Nanobody mutations against a Nocardia lipoprotein

The target is an LppP/LprE family lipoprotein from an unclassified Nocardia, possibly a single domain of it.

Target sequence: MTTNPAPVGSGHGLCFDLNSGLANSAIKSLAPTTNGGWNNPFASNDPISAGCDGVLSWMTVESGNIHPYIHILFFTNGTYLGTATSNPYPYTEITGKTTNTVTAQYKWTKANDALCCPSGGPSNVTFTLSGGKVVAKGQFPPSN

Starting nanobody: EVQLVESGGGLVQAGGSLRLSCVASGIINSYKRMAWYRQPPGNERDWVATISDDQSNYADSVKGRFTVSRDNAKNTLYLQMNSLEPEDTATYYCWDGFNDIWGQGTLVTVSS

The two are predicted to dock like this:
Amino acid sequence: MTTNPAPVGSGHGLCFDLNSGLANSAIKSLAPTTNGGWNNPFASNDPISAGCDGVLSWMTVESGNIHPYIHILFFTNGTYLGTATSNPYPYTEITGKTTNTVTAQYKWTKANDALCCPSGGPSNVTFTLSGGKVVAKGQFPPSN
Amino acid sequence: EVQLVESGGGLVQAGGSLRLSCVASGIINSYKRMAWYRQPPGNERDWVATISDDQSNYADSVKGRFTVSRDNAKNTLYLQMNSLEPEDTATYYCWDGFNDIWGQGTLVTVSS
Repeated sequence: MTTNPAPVGSGHGLCFDLNSGLANSAIKSLAPTTNGGWNNPFASNDPISAGCDGVLSWMTVESGNIHPYIHILFFTNGTYLGTATSNPYPYTEITGKTTNTVTAQYKWTKANDALCCPSGGPSNVTFTLSGGKVVAKGQFPPSN
Repeated sequence: EVQLVESGGGLVQAGGSLRLSCVASGIINSYKRMAWYRQPPGNERDWVATISDDQSNYADSVKGRFTVSRDNAKNTLYLQMNSLEPEDTATYYCWDGFNDIWGQGTLVTVSS
């Protein structure tokens, strides 16, 4: 019988611990913000007891006040895999996961929308851990 | 369309406790980010707490005194407020950030 050591960045019974040095290093790697930094982290909660091999872990952080911009960060087995998108977006929500997938929804404002009331989307995006990388399927908010 | 209705506010002495409720008219999934904000008289809305799944984050001013929770079966968000101080006097709002929907607010007054 073999036992696998807990992955780097694990803790509190989870494959990915948002209080870990791995999480902190990933946040520090994000582009700076003028809105008081990247705050208010949330993360996936896959248990170590179910195994961490092939698990796609996520963390969200936000910047700003009422309509915060959100980055989604991905991890597997102690490795930071980068962000879901190069730019953060407002109106972003994690909607679910399986072992190797994470789903999110995005909304966006269109030309005449008030900030309260984005009429773009919702668009569903599925992120899949494949070959040590994150592969996205779905439409991100349009650049313009 | 989701509607949010807060309740449980009132007048309380310093050191006292209140539990606020926020009932949603639509289904709240476990990953939905829900938050409490407060607006002190004559001031802007300040963030109080956010919950997603079983994780919560708090403003420094309320850490250790306030607890956010939810009951997904009842589509209800709670804010348990302990050790209340006069500076906690405010109208408290719940917020669905993804849909940018606010409740009507419930007033909490903490007297010294």

The target's site combines strand residues, including Glu62 and Thr92 through Gly96, with loops bearing Phe42, Pro68 and Tyr91. Numbering is sequential along each chain, without an antibody scheme. All structures and outcomes here are computational predictions, untested by experiment. Each design mutates the binder and is compared with the parent sequence, the best so far.

1. Q: Binder Arg33 touches target Phe42 and forms a salt bridge with Glu62, while binder Phe98 lies against target Tyr91–Glu93 and Gln105–Lys107. What do R33Q and F98Y do? A: The design ranks far lower, with no reliable placement on the target. Losing the charge or adding a hydroxyl in close quarters could be responsible.

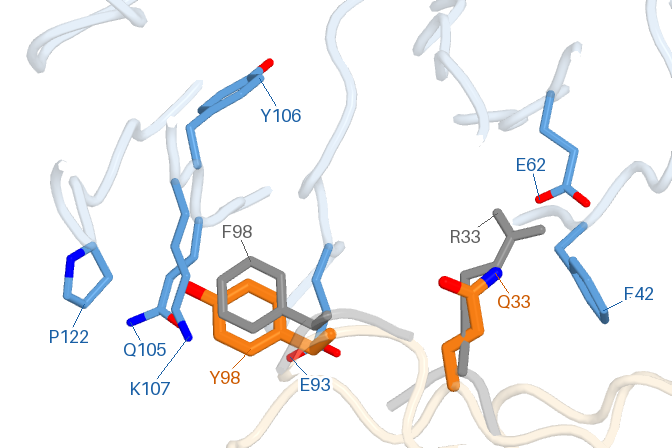
R33Q and F98Y overlaid on the parent's pose near target Phe42, Glu62 and Lys107, with old side chains gray, new ones orange and target residues blue. These views use one predicted model apiece and draw its polar contacts as dashes; some don't hold up in repeat predictions, and the text doesn't count them.

2. Q: Binder Asn57 hydrogen-bonds to target Asn40 and the Pro41 backbone, and binder Trp95 contacts target Ile66. How do N57Y and W95L fare? A: They are computed to be highly unfavorable, leaving the binding mode uncertain. Both the amide's bonds and the indole's broad surface may matter.

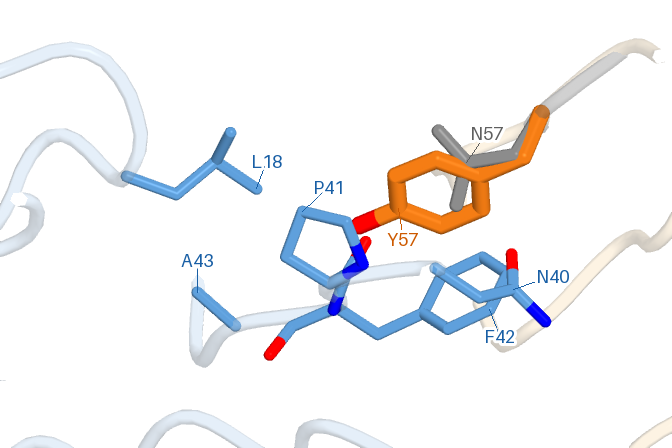
N57Y overlaid on the parent's pose beside target Asn40 and Pro41.

3. Q: Binder Ser52 and Gln55 both touch target Phe42, and Gln55 hydrogen-bonds to the target's Ala43 backbone. What follows from S52V with Q55F? A: A much worse ranking, and no trustworthy pose. Phenylalanine cannot make that bond, though valine may share the blame.

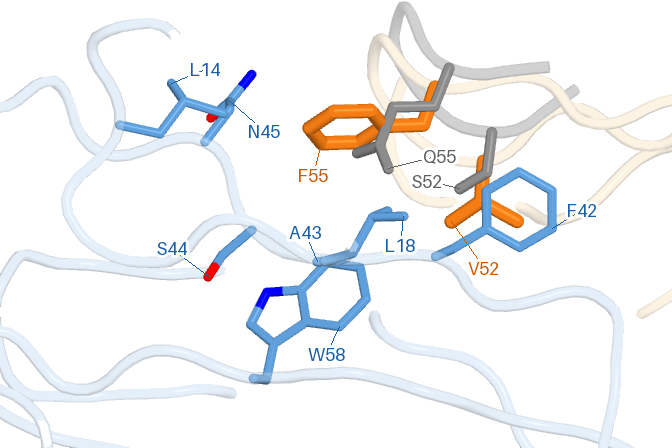
S52V and Q55F near target Phe42 and Ala43.

4. Q: What happens with F98D alone, at the binder ring resting on target Tyr91–Glu93 and Gln105–Lys107? A: It is predicted to be severely damaging, and docking becomes uncertain. Aspartate probably covers too little surface and brings negative charge near target Glu93.

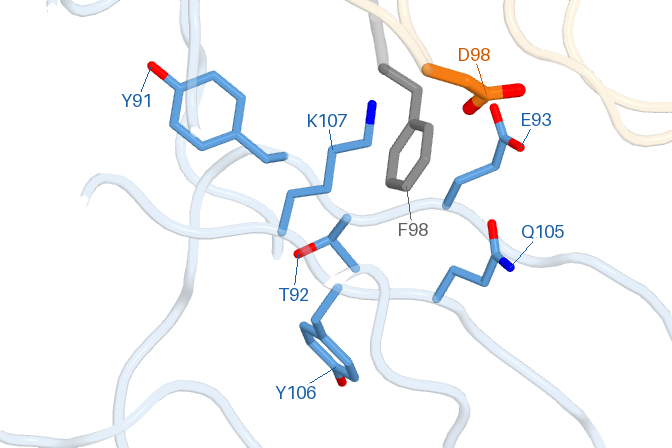
F98D overlaid on the parent's pose by target Tyr91, Glu93 and Lys107.

5. Q: N57F changes the binder amide bonded to target Asn40 and Pro41, and F98M the ring beside target Tyr91. What is the result? A: This design also ranks far worse, without a dependable pose. Lost hydrogen bonds or a poorly fitting methionine could each explain it.

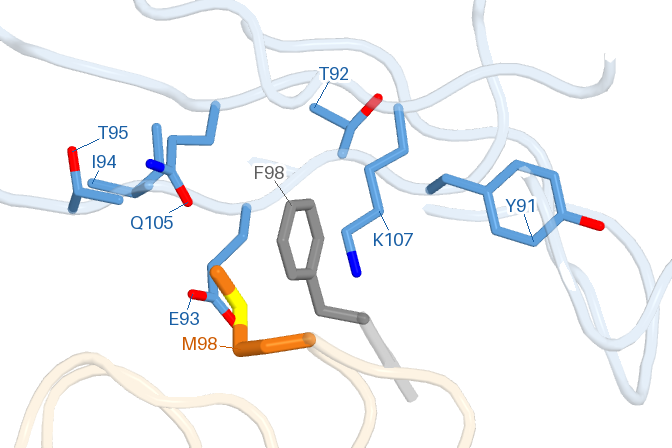
F98M overlaid on the parent's pose near target Tyr91, Glu93 and Lys107.

6. Q: Binder Ile51 only grazes target Phe42, and binder Gly97 has no consistent contact. How does I51Q with G97Y compare? A: It ranks better and becomes the parent sequence. Gln51 remains peripheral, while Tyr97 settles against target Pro68. Ring-on-proline packing is the likelier cause, although neither mutation is isolated.

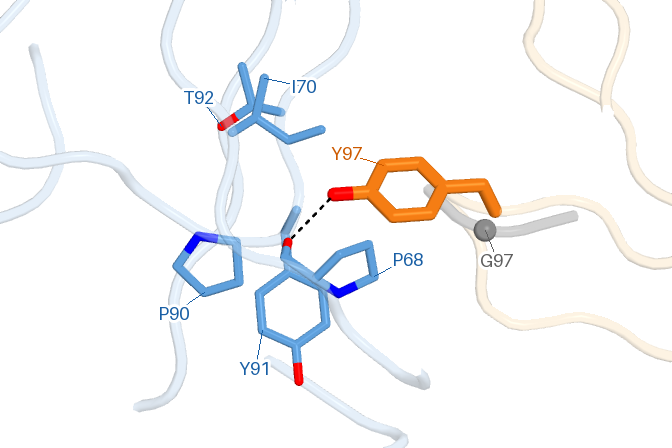
G97Y beside target Pro68, Ile70 and Tyr91.

7. Q: Binder Ser52 sits against target Phe42. What does S52L do? A: The mutation is predicted to be advantageous and is carried forward. Leu52 touches the same ring, presumably covering it better with a larger nonpolar side chain.

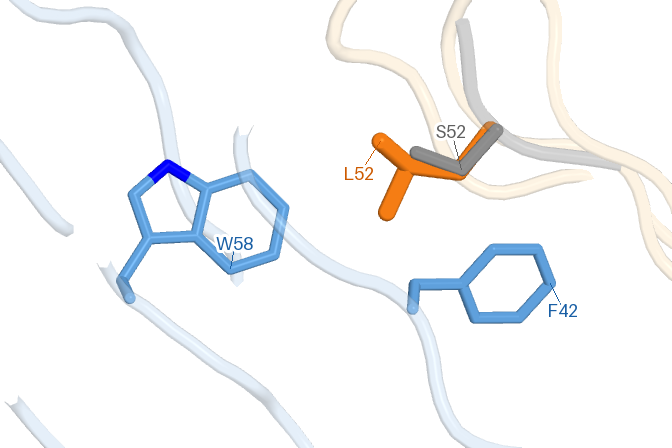
S52L near target Phe42 and Trp58.

8. Q: Binder Asn29 makes no lasting contact, and binder Asp53 now just brushes target Asn45. What comes of N29S and D53G? A: The design ranks higher, so both join the parent sequence. Neither new residue engages the target, but binder Tyr97 gains packing on target Ile70 and hydrogen bonds to the Pro68 and Tyr91 backbones. Any benefit seems indirect.

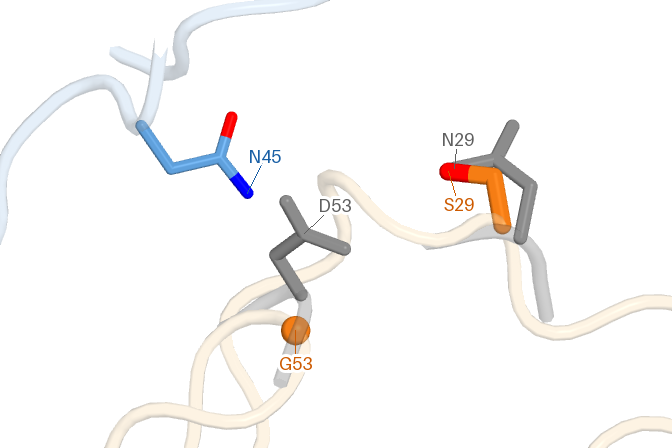
N29S and D53G, with target Asn45.

9. Q: Binder Thr50 and Asn57 each hydrogen-bond to target Asn40 and touch Phe42, with Asn57 also bonding to the Pro41 backbone. How do T50V and N57D rank? A: Lower than the parent sequence. Val50 packs against target Asn40 and Phe42, but Asp57 hardly reaches the loop. Neither side chain ordinarily donates hydrogen bonds, and losing these probably accounts for the decline.

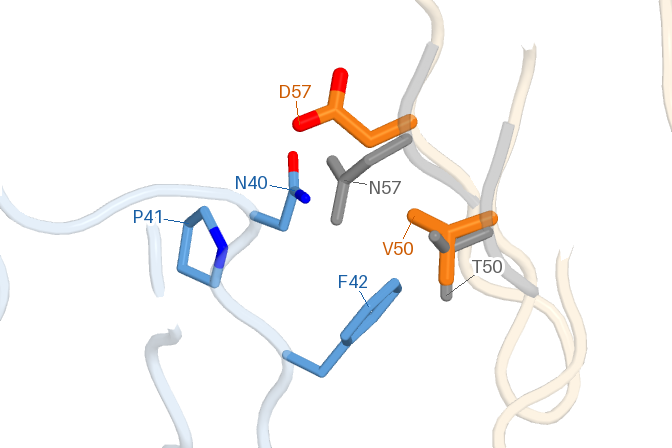
T50V and N57D beside target Asn40, Pro41 and Phe42.

10. Q: Binder Tyr97 contacts target Pro68, Ile70 and Tyr91 and hydrogen-bonds to the backbone at Pro68, Tyr91 and Thr92. Binder Asp100 bonds to target His67 and touches Cys116. What about Y97F with D100E? A: The pair is computed to be unfavorable. Glu100 keeps the His67 bond and Cys116 contact, whereas Phe97 retains only packing on Pro68. This suggests that the hydroxyl anchors the ring.

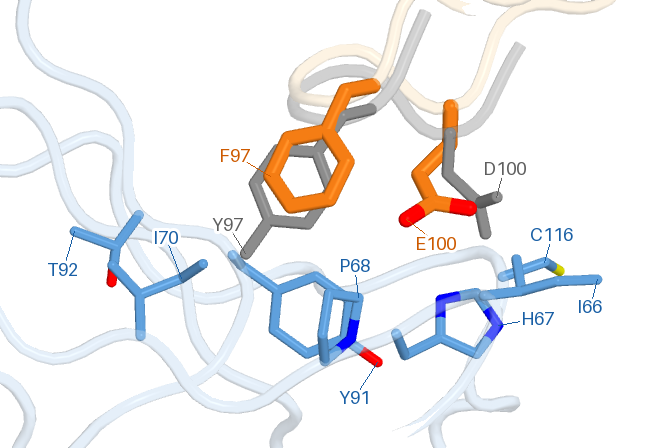
Y97F and D100E near target His67, Pro68, Tyr91 and Cys116.

11. Q: Binder Leu52 rests on target Phe42, which binder Ser56 scarcely touches. What is the effect of L52Y and S56D? A: The design ranks much lower. Tyr52 keeps Phe42 and reaches target Ile94, hydrogen-bonding to its backbone, while Asp56 stays marginal. These contacts do not explain the drop.

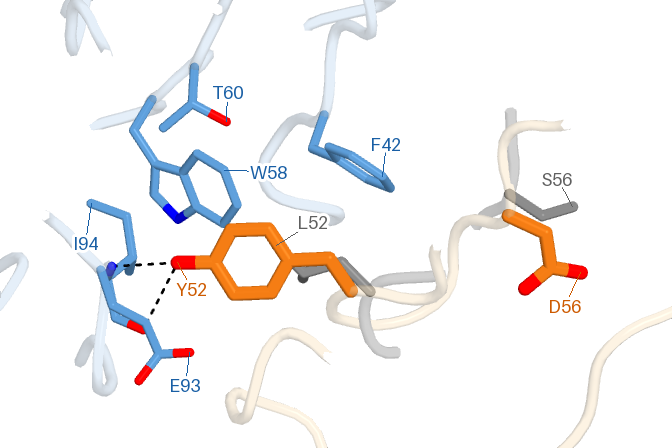
L52Y and S56D near target Phe42 and Ile94.

12. Q: L52R alters the binder's leucine on target Phe42, and Y97S its tyrosine between target Pro68 and Tyr91. How does this design do? A: It ranks far worse. Arg52 extends to target Trp58 and Ile94, but Ser97 has no stable contact, and binder Lys32 loses its salt bridge to target Glu93 as binder Arg33 gains one. Losing the tyrosine is a plausible cause, and arginine may contribute.

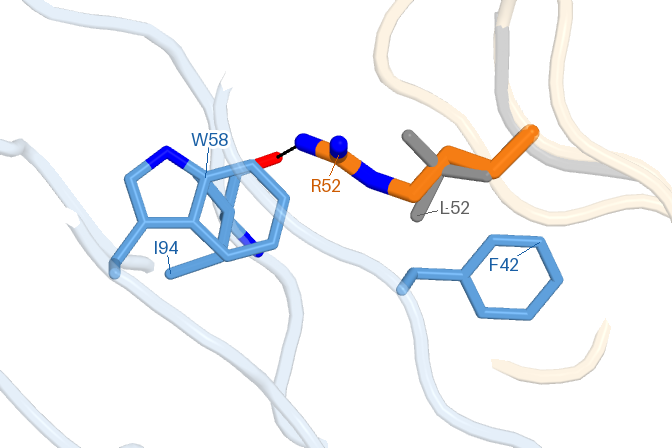
L52R with target Phe42, Trp58 and Ile94.

13. Q: What does L52N alone do at the contact with target Phe42? A: It is predicted to be damaging. Asn52 still meets the ring, but contacts shift elsewhere, including loss of the bond from binder Thr50 to target Asn40. A polar amide likely suits this aromatic surface less well than similarly sized leucine.

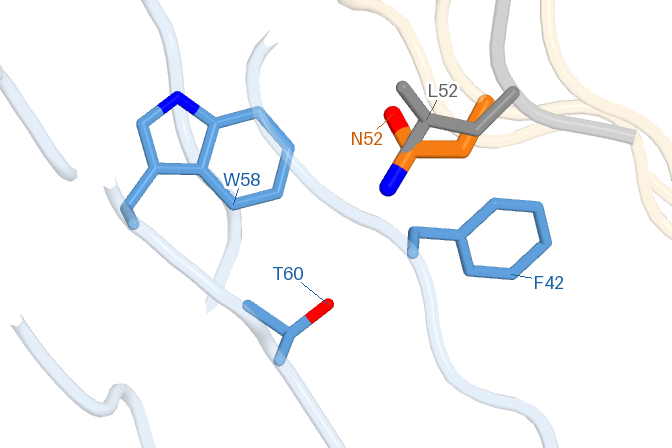
L52N near target Phe42, Trp58 and Thr60.

14. Q: Binder Tyr31 lies along target Ile94–Gly96, and binder Leu52 on target Phe42. How do Y31W and L52K fare? A: They are computed to be strongly unfavorable. Both new residues add contact with target Trp58, and Lys52 bonds to the Ile94 backbone. However, binder Arg33 and Thr50 lose hydrogen bonds to target Thr60 and Asn40, respectively, so extra bulk may be displacing useful interactions.

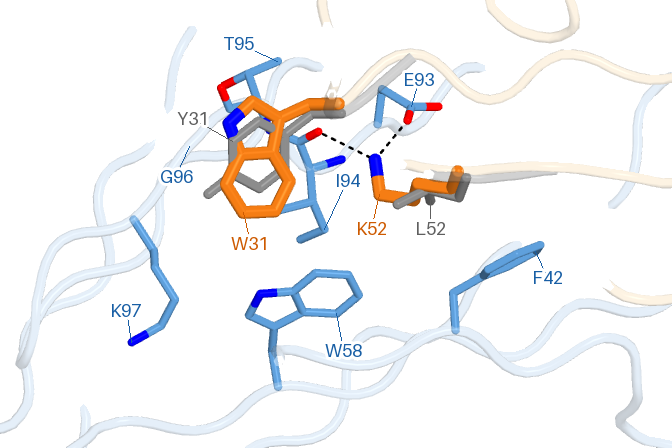
Y31W and L52K beside target Phe42, Trp58 and Ile94–Gly96.

15. Q: Binder Arg33 engages target Phe42, Thr60, Glu62 and Glu93, and binder Thr50 engages target Asn40 and Phe42. What follows from R33H with T50H? A: The ranking is far lower, and no convincing pose emerges. Histidine lacks arginine's reach and dependable charge, and may crowd threonine's space.

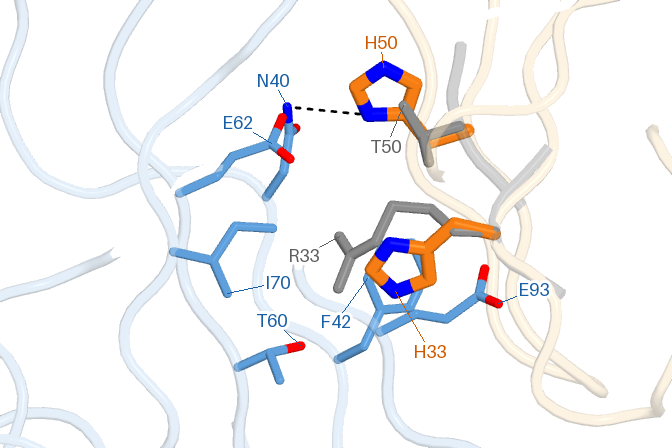
R33H and T50H near target Asn40, Phe42, Thr60 and Glu62.

16. Q: Binder Tyr97 sits among target Pro68, Ile70 and Tyr91, while binder Phe98 spans target Tyr91–Glu93 and Gln105–Lys107. What do Y97I and F98I do? A: Together they are predicted to be very damaging. Ile97 keeps only Pro68, and Ile98 only Tyr91–Glu93. Nonpolar character alone apparently cannot replace the rings' reach and tyrosine's hydroxyl.

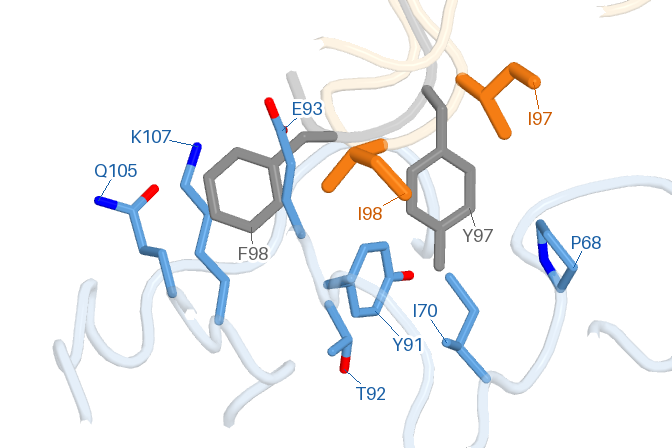
Y97I and F98I near target Pro68, Tyr91, Glu93 and Lys107.

The best overall is design 8, carrying N29S, I51Q, S52L, D53G and G97Y. It ranks far above the start, with a confidently predicted interface.

Final sequence: EVQLVESGGGLVQAGGSLRLSCVASGIISSYKRMAWYRQPPGNERDWVATQLGDQSNYADSVKGRFTVSRDNAKNTLYLQMNSLEPEDTATYYCWDYFNDIWGQGTLVTVSS

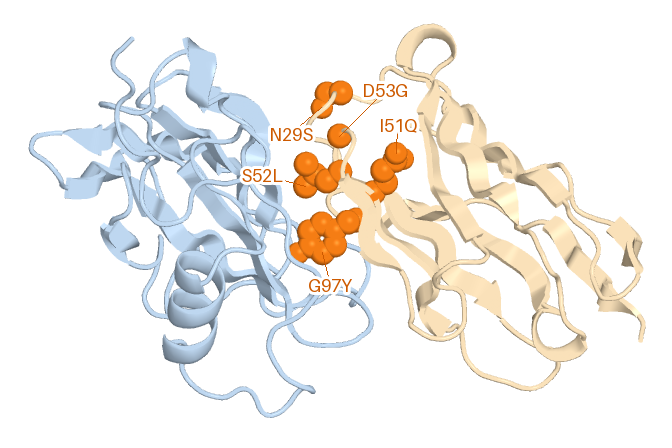
The final complex, with the target pale blue, the binder pale orange and side chains that differ from the start as orange spheres.

For this target, the predictions favor two aromatic residues in the binder's CDR3: Tyr97, bonding to the target backbone around Pro68 and Tyr91, and Phe98, spanning target Tyr91–Glu93 and Gln105–Lys107. Against target Phe42 they favor a medium-sized nonpolar side chain, leucine, at binder position 52. They also support keeping binder Arg33 paired with target Glu62, binder Trp95 on target Ile66, and the hydrogen-bonding binder residues Thr50, Gln55 and Asn57 along target Asn40–Ala43, though these are only mutated in pairs.

The clearest things to avoid are aspartate at binder position 98 and asparagine at 52. Designs with long charged or aromatic residues at 52, or without tyrosine's hydroxyl at 97, also rank lower, and extra contacts with target Trp58 or Ile94 do not rescue them.